Side-chain changes in a minibinder directed at peptide deformylase

The target, peptide deformylase from Alphaproteobacteria, has the sequence: MAILKIAKMGHPVLRHRAAEVPDPTDPEIARLVRDMEETMADAGGVGLAAPQVHVPLRIVIFYVPAARNEDSRPVPLTCLINPVIEPLADDTADGWEGCLSVPGMTGLVPRWTRIRYRGVTPSGGEIDREASGFHARVVQHECDHLDGMLYPRRMRDLTTFGFVDEMKHGTATPVGEGDDDAPVPPADPVPE

The starting binder, of 64 residues, has the sequence: KGPFQLMIEEAKKILKRAVKDGASKEELIDIAKEFFKNLGMEIDDELYEEFEKFIDEELKKKNQ

Co-folded model of the target and the binder:
């Protein structure tokens, strides 16, 4: 049982597609998942993906507090190995996200409002669930890590991206917003 | 309206739902704290007072 080091935005392990797990029931996988659970709990997160702990495998864990679900039922701590997600509706909703790999920051991120997700557990069982709202958001967020995607790359409005403890000072609209429809060029080109 | 005000509005929506579901004042305060903790922030005394006032108002409405 260990608290694993969490990779931060910029680390190469967070940029690549993670590998499939050939045998989800391998005892090494179960040990990794237990360490990930301890790491997530220590850090105060609701989700964690294996690449975030420097293991480039298609494994995510998450839970959803009852208060965050529309039906007020918790989603118990769940591990998905080799997950697959599909949207069940075309619409997206914006929601505030934070990430243990982008510490202290937040942003408003569009996600599909309804999804179906499937995966295998370390015990070899199968999960097949429909999710909506925050539950769907958490699963999409965690599974993005498996494809080398951090939430800032999905944001539509980067003016909502910032350090949370600094944002509390700015309850007013930032200077120049509202009347400026022209795109602002980035300071440097964004690599592909 | 700025990004922080939008976060407050989102948290308040969550709290309104929890009031309708019968959450106690202590549970409602914990929900507000957890919302910001998941974004990487501990709420300060000023924000705590704002949510406490909002929670008291919502609980009063429910009892009417």
């Amino acid at each position: 049982m260990a608290i694993l080091k969490i990779a931060k935005m910029g680390h190469p392990v967070l940029r690549h597609r993670a590998a499939e797990v050939p045998d989800p029931t391998d005892p090494e996988i179960a040990r990794l998942v237990r360490d990930m659970e301890e790491t997530m709990a220590d850090a105060g997160g609701v989700g964690l993906a294996a690449p975030q702990v420097h293991v480039p495998l298609r494994i995510v864990i998450f839970y959803v507090p009852a208060a965050r679900n529309e039906d007020s039922r918790p989603v118990p701590l769940t591990c998905l190995i080799n997950p697959v997600i599909e949207p069940l509706a075309d619409d997206t909703a914006d929601g505030w996200e934070g990430c243990l790999s982008v510490p202290g920051m937040t942003g408003l991120v569009p996600r599909w409002t309804r999804i179906r997700y499937r995966g295998v557990t370390p015990s070899g069982g199968e999960i097949d669930r429909e999710a909506s709202g925050f539950h769907a958001r958490v699963v999409q967020h965690e599974c993005d890590h498996l494809d080398g995607m951090l939430y800032p790359r999905r944001m539509r409005d980067l003016t909502t991206f910032g350090f949370v403890d600094e944002m509390k000072h700015g309850t007013a609209t930032p200077v120049g917003e509202g009347d400026d429809d022209a795109p602002v060029p980035p300071a440097d080109p964004v690599p592909e | 309206k700025g990004p922080f005000q939008l976060m407050i509005e989102e948290a308040k929506k969550i709290l309104k739902r929890a009031v309708k579901d019968g959450a106690s004042k202590e549970e409602l305060i914990d929900i507000a704290k957890e919302f910001f903790k998941n974004l990487g922030m501990e709420i300060d005394d000023e924000l705590y007072e704002e949510f406490e006032k909002f929670i008291d108002e919502e609980l009063k409405k429910k009892n009417q």

The site on the target comprises the strand residues Trp96 and Glu97, a stretch from Tyr63 to Ser72, another from Val164 to Ala172, and neighbouring features such as the loop at Gly44. The binder meets it with two helices and the loop that follows them. All structures and effects described here come from computational assessment of the interface, and none from experiment. Each step alters the parent sequence, meaning the best design obtained up to that point.

1. L39F/D44Q in the binder is expected to lower affinity for the target. In the parent sequence, Leu39 of the second helix rests against the target's Trp96 and Glu97, and the loop residue Asp44 forms a salt bridge with the target's Lys168. The variant cannot be placed reliably. The bulkier ring, the missing charge or both may be responsible, and neither change is kept.

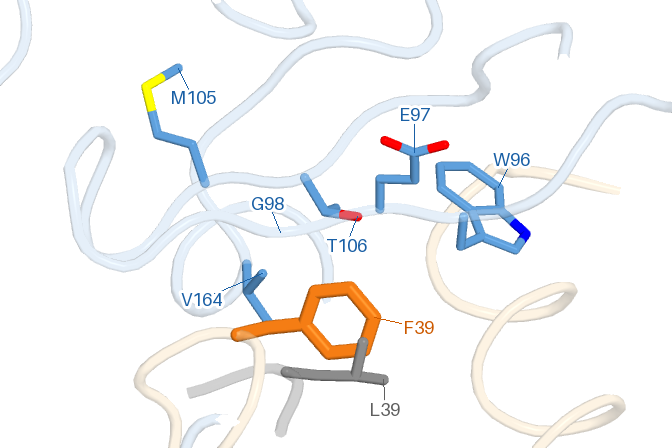
L39F near target Trp96, Glu97 and Thr106, with the old side chain in gray, the new one in orange and target residues in blue, as in all close-ups. The close-ups each come from a single predicted structure, whose polar contacts are dashed; the description keeps to bonds found in a majority of the models.

2. Basically, G2S pushes predicted binding upward. Gly2, in the binder's opening loop, only grazes the target's Gly170, while serine brushes both Gly170 and Ala172. Such light contacts hardly explain the gain, although serine may also restrain a flexible chain end. Ser2 enters the parent sequence.

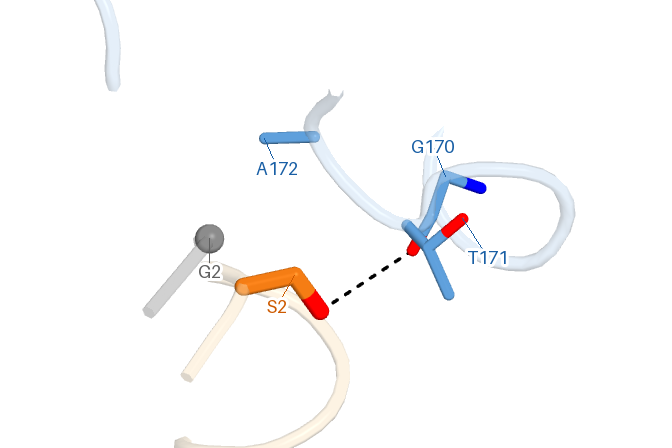
G2S beside target Gly170, Thr171 and Ala172.

3. What D44E produces, where the target is concerned, is weaker predicted binding. The charge is conserved, yet the salt bridge to target Lys168 disappears and glutamate finds no lasting partner. Binder Met41 now touches Lys168, and binder Asn38 loses its hydrogen bond to the backbone of target Gly44. The extra methylene probably misplaces the carboxylate. Asp44 stays.

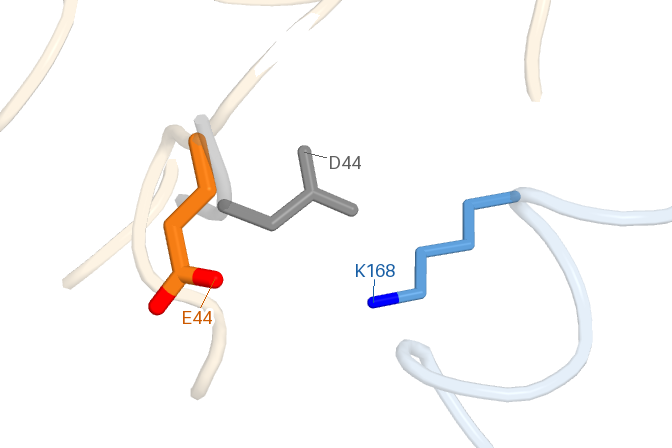
D44E with target Lys168.

4. Consequence of F35E/K37N: greatly weakened binding in the prediction, with no trustworthy arrangement of the complex. In the binder's second helix, Phe35 had lain against target Arg68, while Lys37 scarcely reached target Gly44. Glutamate might seem a natural partner for arginine, but it cannot replace the broad nonpolar face of a ring. That is a plausible cause, though the changes are not separated, and both are dropped.

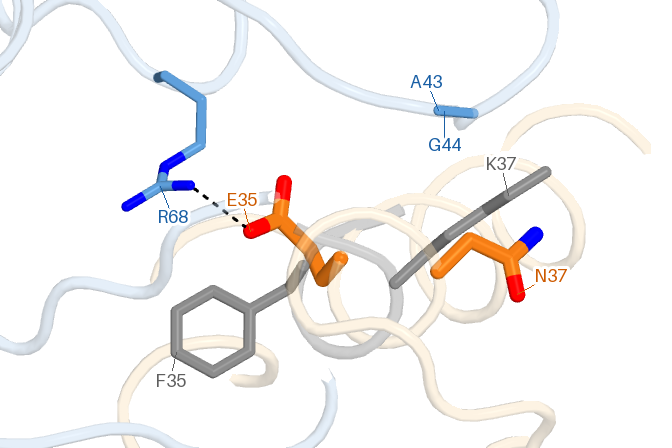
F35E/K37N with target Ala43, Gly44 and Arg68.

5. R17Q leaves the modelled hold of the binder on the target much looser than that of the parent sequence. Arg17, in the first helix, donates a hydrogen bond to the backbone of target Ala67; with glutamine, no dependable binding mode emerges. Glutamine is also a donor, but it is shorter and neutral, which suggests that reach or charge matters here. Arg17 is retained.

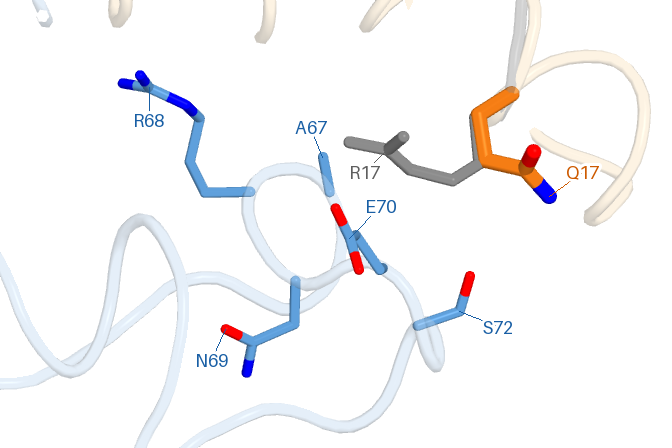
R17Q laid onto the parent's pose, near target Ala67, Asn69 and Glu70.

6. Q5E/D21N in the binder is expected to raise affinity for the target. Both positions lie in the first helix. Gln5 had no persistent contact, whereas Glu5 leans on target Thr171. Asn21 keeps the hydrogen bond that Asp21 made to target Ser72, so this bond evidently needs no charge. The gain belongs to the pair, and both changes are carried forward.

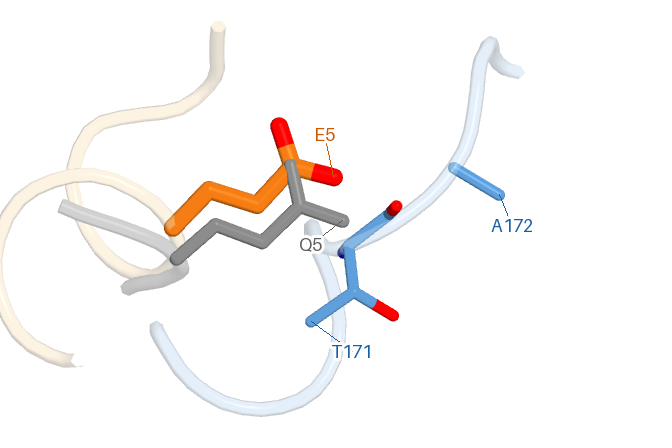
Q5E beside target Thr171 and Ala172.

7. Basically, L6H/L39P pushes predicted binding sharply downward, and the binder's placement becomes uncertain. Binder Leu6 had skimmed target Trp96, and Leu39 had covered Trp96 and Glu97. Histidine brings polarity to this patch, while proline removes the leucine side chain and a backbone hydrogen-bond donor from the second helix. Either could do harm, and the parent sequence stands.

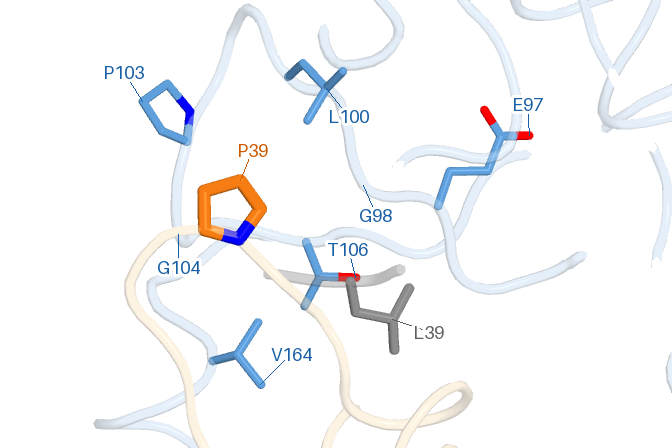
L39P laid onto the parent's pose, near target Glu97, Gly98, Thr106 and Val164.

8. What F4L/E5D produces at the target is weaker computed binding. Binder Phe4 spans target Met167 and Lys168, but leucine reaches only Lys168, and Asp5 gives up the contact of Glu5 with target Thr171. Binder Met41 also trades target Asp165 for Lys168, and the salt bridge from binder Asp44 is lost. Shortening both side chains apparently unsettles this end of the interface, and the pair is set aside.

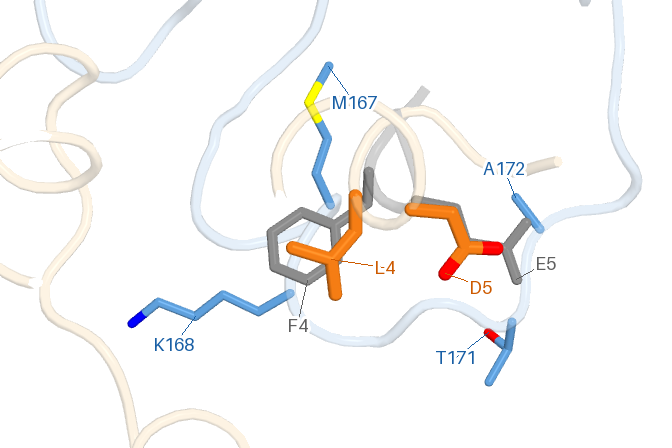
F4L/E5D with target Met167, Lys168 and Thr171.

9. Consequence of L39N: a large predicted weakening of binding. The new asparagine leaves target Trp96 and Glu97 to touch target Thr106 and hydrogen-bond with it. Binder Met7 also gains contact with Thr106, while Met41 parts from target Asp165. Because this change is made alone, it implies that the new polar bond does not compensate for leucine's nonpolar packing. Leu39 remains.

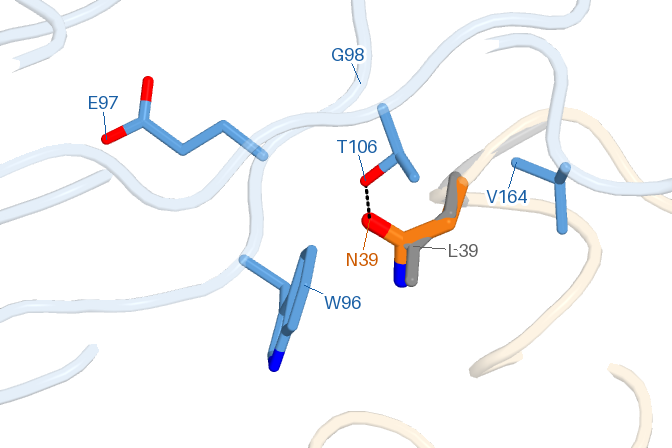
L39N among target Trp96, Glu97 and Thr106.

10. A18E leaves the binder's predicted hold on the target far looser than in the parent sequence. Ala18, in the first helix, has no regular contact to lose, and the variant yields no credible model of the complex. The contacts therefore do not explain the result, and the change is not adopted at this step.

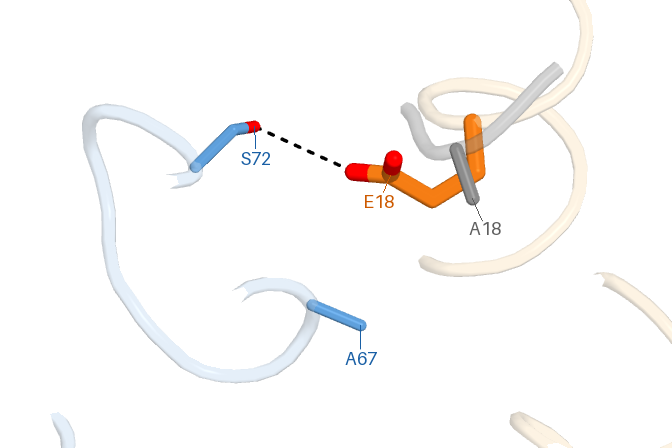
A18E near target Ala67 and Ser72.

11. M7L/I31L in the binder is expected to lower affinity for the target markedly, and the binding mode is left unresolved. Met7 of the first helix had lain on target Trp96, and Ile31 of the second on target Ala67. Both replacements are hydrophobic, so side-chain shape presumably matters at one position or both. Neither is retained.

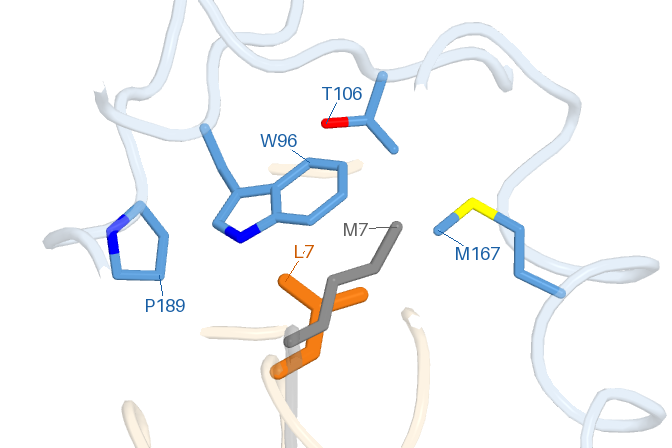
M7L with target Trp96, Thr106 and Met167.

12. Basically, R17I pushes predicted binding a long way down. In the current parent sequence, binder Arg17 hydrogen-bonds to the backbones of target Ala67 and Asn69 and lies against Glu70. Isoleucine has no side-chain donor, which probably explains why no convincing complex is obtained. The change is discarded.

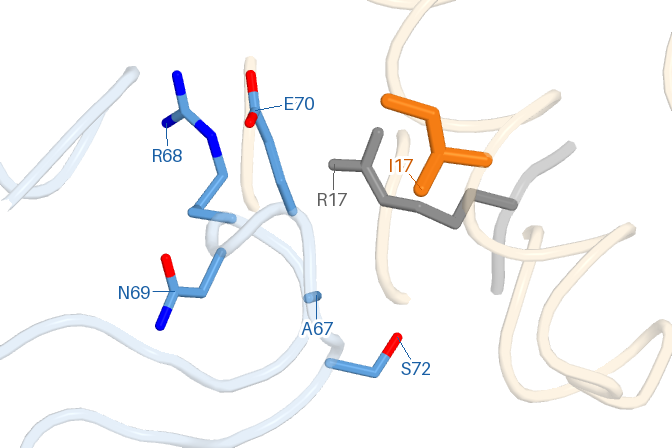
R17I near target Ala67, Asn69 and Glu70.

13. What R17V/D44I produces is much weaker predicted binding to the target, without a reliable placement. Binder Val17 cannot make arginine's bonds to target Ala67 and Asn69, and Ile44 cannot form a salt bridge with target Lys168. Polar anchors at separate parts of the interface are removed together, so their shares of the loss are unknown. The parent sequence is unchanged.

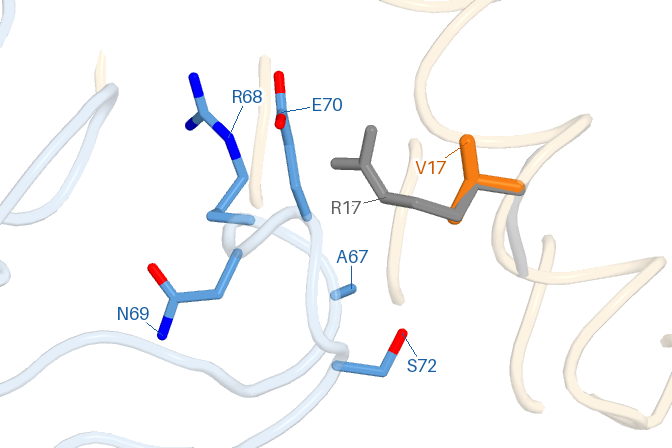
R17V laid onto the parent's pose, near target Ala67, Asn69 and Glu70.

14. Consequence of S2H/G40T: strongly weakened binding in the model. Binder Ser2, which by now hydrogen-bonds to the backbone of target Gly170, gives way to a histidine that rests on Met167 and Gly170. In the loop after the second helix, Thr40 bonds to the backbone of target Gly104, which Gly40 only grazed, and binder Pro3 gains target Thr160. These added contacts do not account for the decline; the loop may need glycine's flexibility. Both changes are rejected.

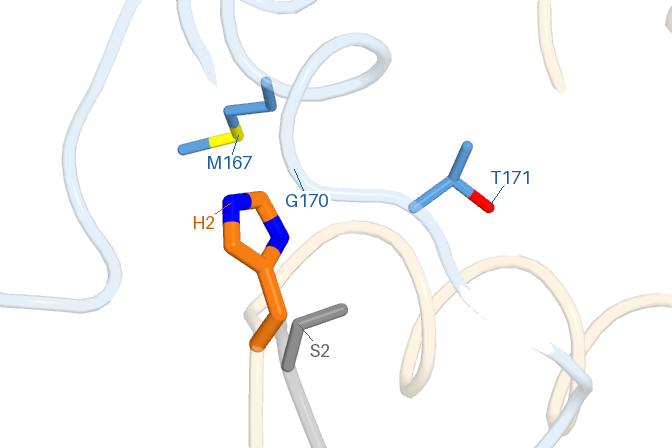
S2H with target Met167, Gly170 and Thr171.

15. R17L/I31M leaves the expected hold on the target much looser than that of the parent sequence, with the binder's position in doubt. Leucine cannot donate the bonds that binder Arg17 makes to target Ala67 and Asn69, and methionine replaces the Ile31 that sits against Ala67. Given steps 5 and 12, losing arginine could suffice, so little is learned about Met31. Neither is kept.

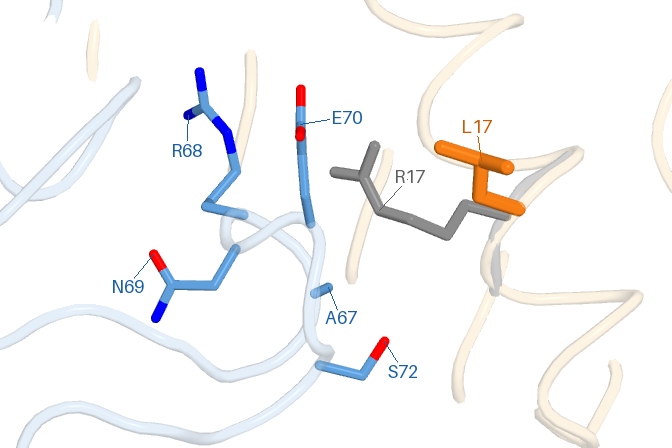
R17L laid onto the parent's pose, near target Ala67, Asn69 and Glu70.

16. F4V/R17K in the binder is expected to lower affinity for the target substantially, and no dependable complex results. Valine is much smaller than the Phe4 ring that covers target Met167 and Lys168. Lysine preserves the charge of Arg17 but lacks the guanidinium group, which can bond to several backbone carbonyls at once. The accompanying F4V prevents a clean judgement of lysine, and both changes are abandoned.

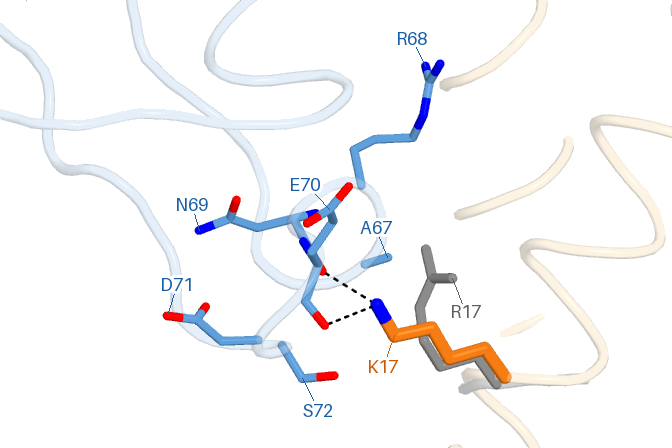
R17K near target Ala67, Asn69 and Glu70.

17. Basically, L6M/N38I pushes predicted binding upward. Binder Met6 settles onto target Trp96, which leucine only skimmed. In the second helix, Ile38 exchanges asparagine's hydrogen bond to the backbone of target Gly44 for contact with Val46, and binder Glu34 now meets target Pro65. The added nonpolar packing seems to outweigh that lost bond, as well as the lapse of the contacts from binder Ser2 to target Gly170 and Glu5 to Thr171. Both changes join the parent sequence.

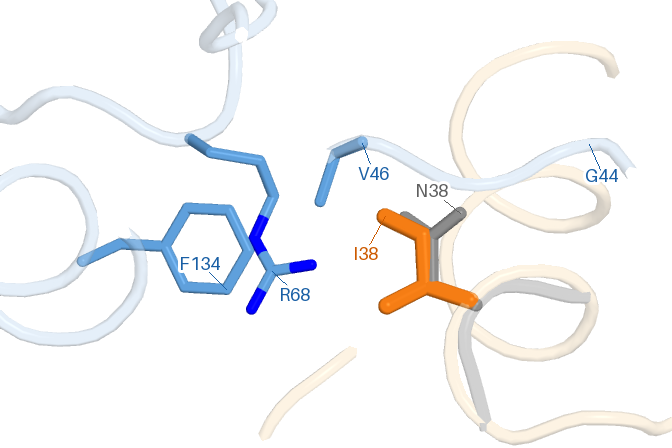
N38I among target Gly44, Val46, Arg68 and Phe134.

18. What K13A/K16R/A18E/K37R produces, where the target is concerned, is tighter predicted binding. Binder positions 13 and 16, in the first helix, make no lasting contact before or after. Glu18 lies against target Ala67 and hydrogen-bonds to Ser72. Arg37 keeps lysine's contact with target Gly44 and adds a bond to its backbone, while binder Ile38 now also reaches target Phe134. No single change can be credited, and all are kept. Since A18E alone is strongly unfavorable in step 10, its effect appears to depend on the surrounding sequence.

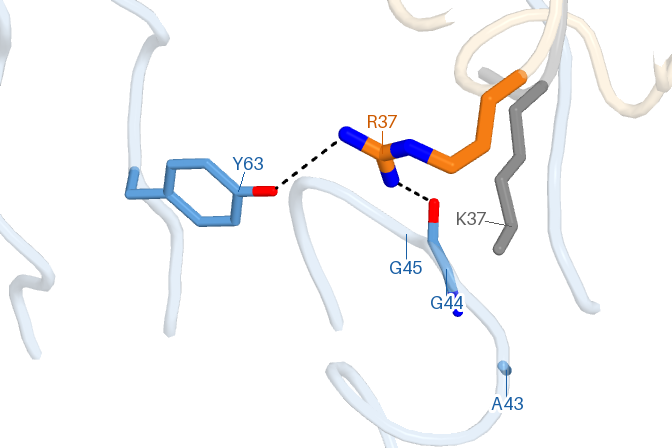
K37R with target Ala43, Gly44, Gly45 and Tyr63.

The best design overall is that of step 18, which carries G2S/Q5E/L6M/K13A/K16R/A18E/D21N/K37R/N38I. It is predicted to bind far better than the starting binder, and its interface is modelled with confidence. Its sequence is: KSPFEMMIEEAKAILRREVKNGASKEELIDIAKEFFRILGMEIDDELYEEFEKFIDEELKKKNQ

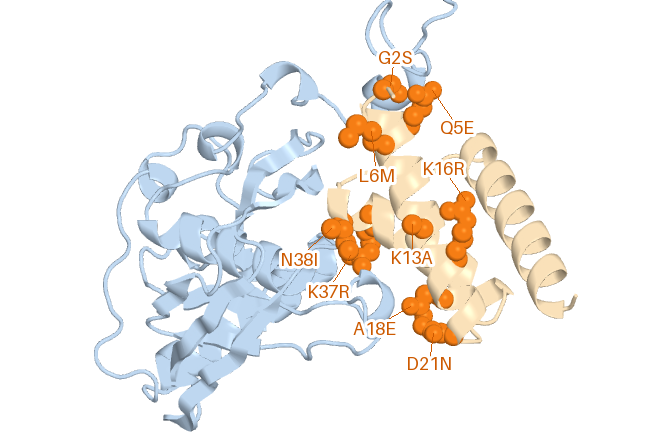
The whole final complex, with the target in pale blue, the binder in pale orange and the side chains that differ from the start as orange spheres.

For this target, the predictions favor nonpolar packing held in place by well-positioned polar groups. Target Trp96 is covered by binder Pro3, Met6, Met7 and Leu39. Binder Phe4 presents a ring to target Met167 and Lys168, and Phe35 another to Arg68. Smaller nonpolar surfaces are met by binder Ile14 and Ile31 at target Ala67, Ile38 at Val46 and Phe134, and Met41 at Val164.

Among the binder's polar positions, arginine at 17 has the strongest support, as a donor to the backbones of target Ala67 and Asn69; every variant lacking it is predicted to bind far worse. The models also favor the short aspartate at 44 opposite target Lys168, and a small serine at 2. The best design further pairs binder Glu10 with target Arg68, Glu18 and Asn21 with Ser72, and Arg37 with the Gly44 backbone, although these contributions are not isolated.

The predictions argue against replacing Arg17, lengthening Asp44, putting a polar side chain in place of Leu39, or introducing Glu18 without regard to its context. On the weaker evidence of paired changes, they also discourage removing the rings at 4 and 35, reshaping the side chains at 7 and 31, replacing Gly40, or placing proline in the second helix.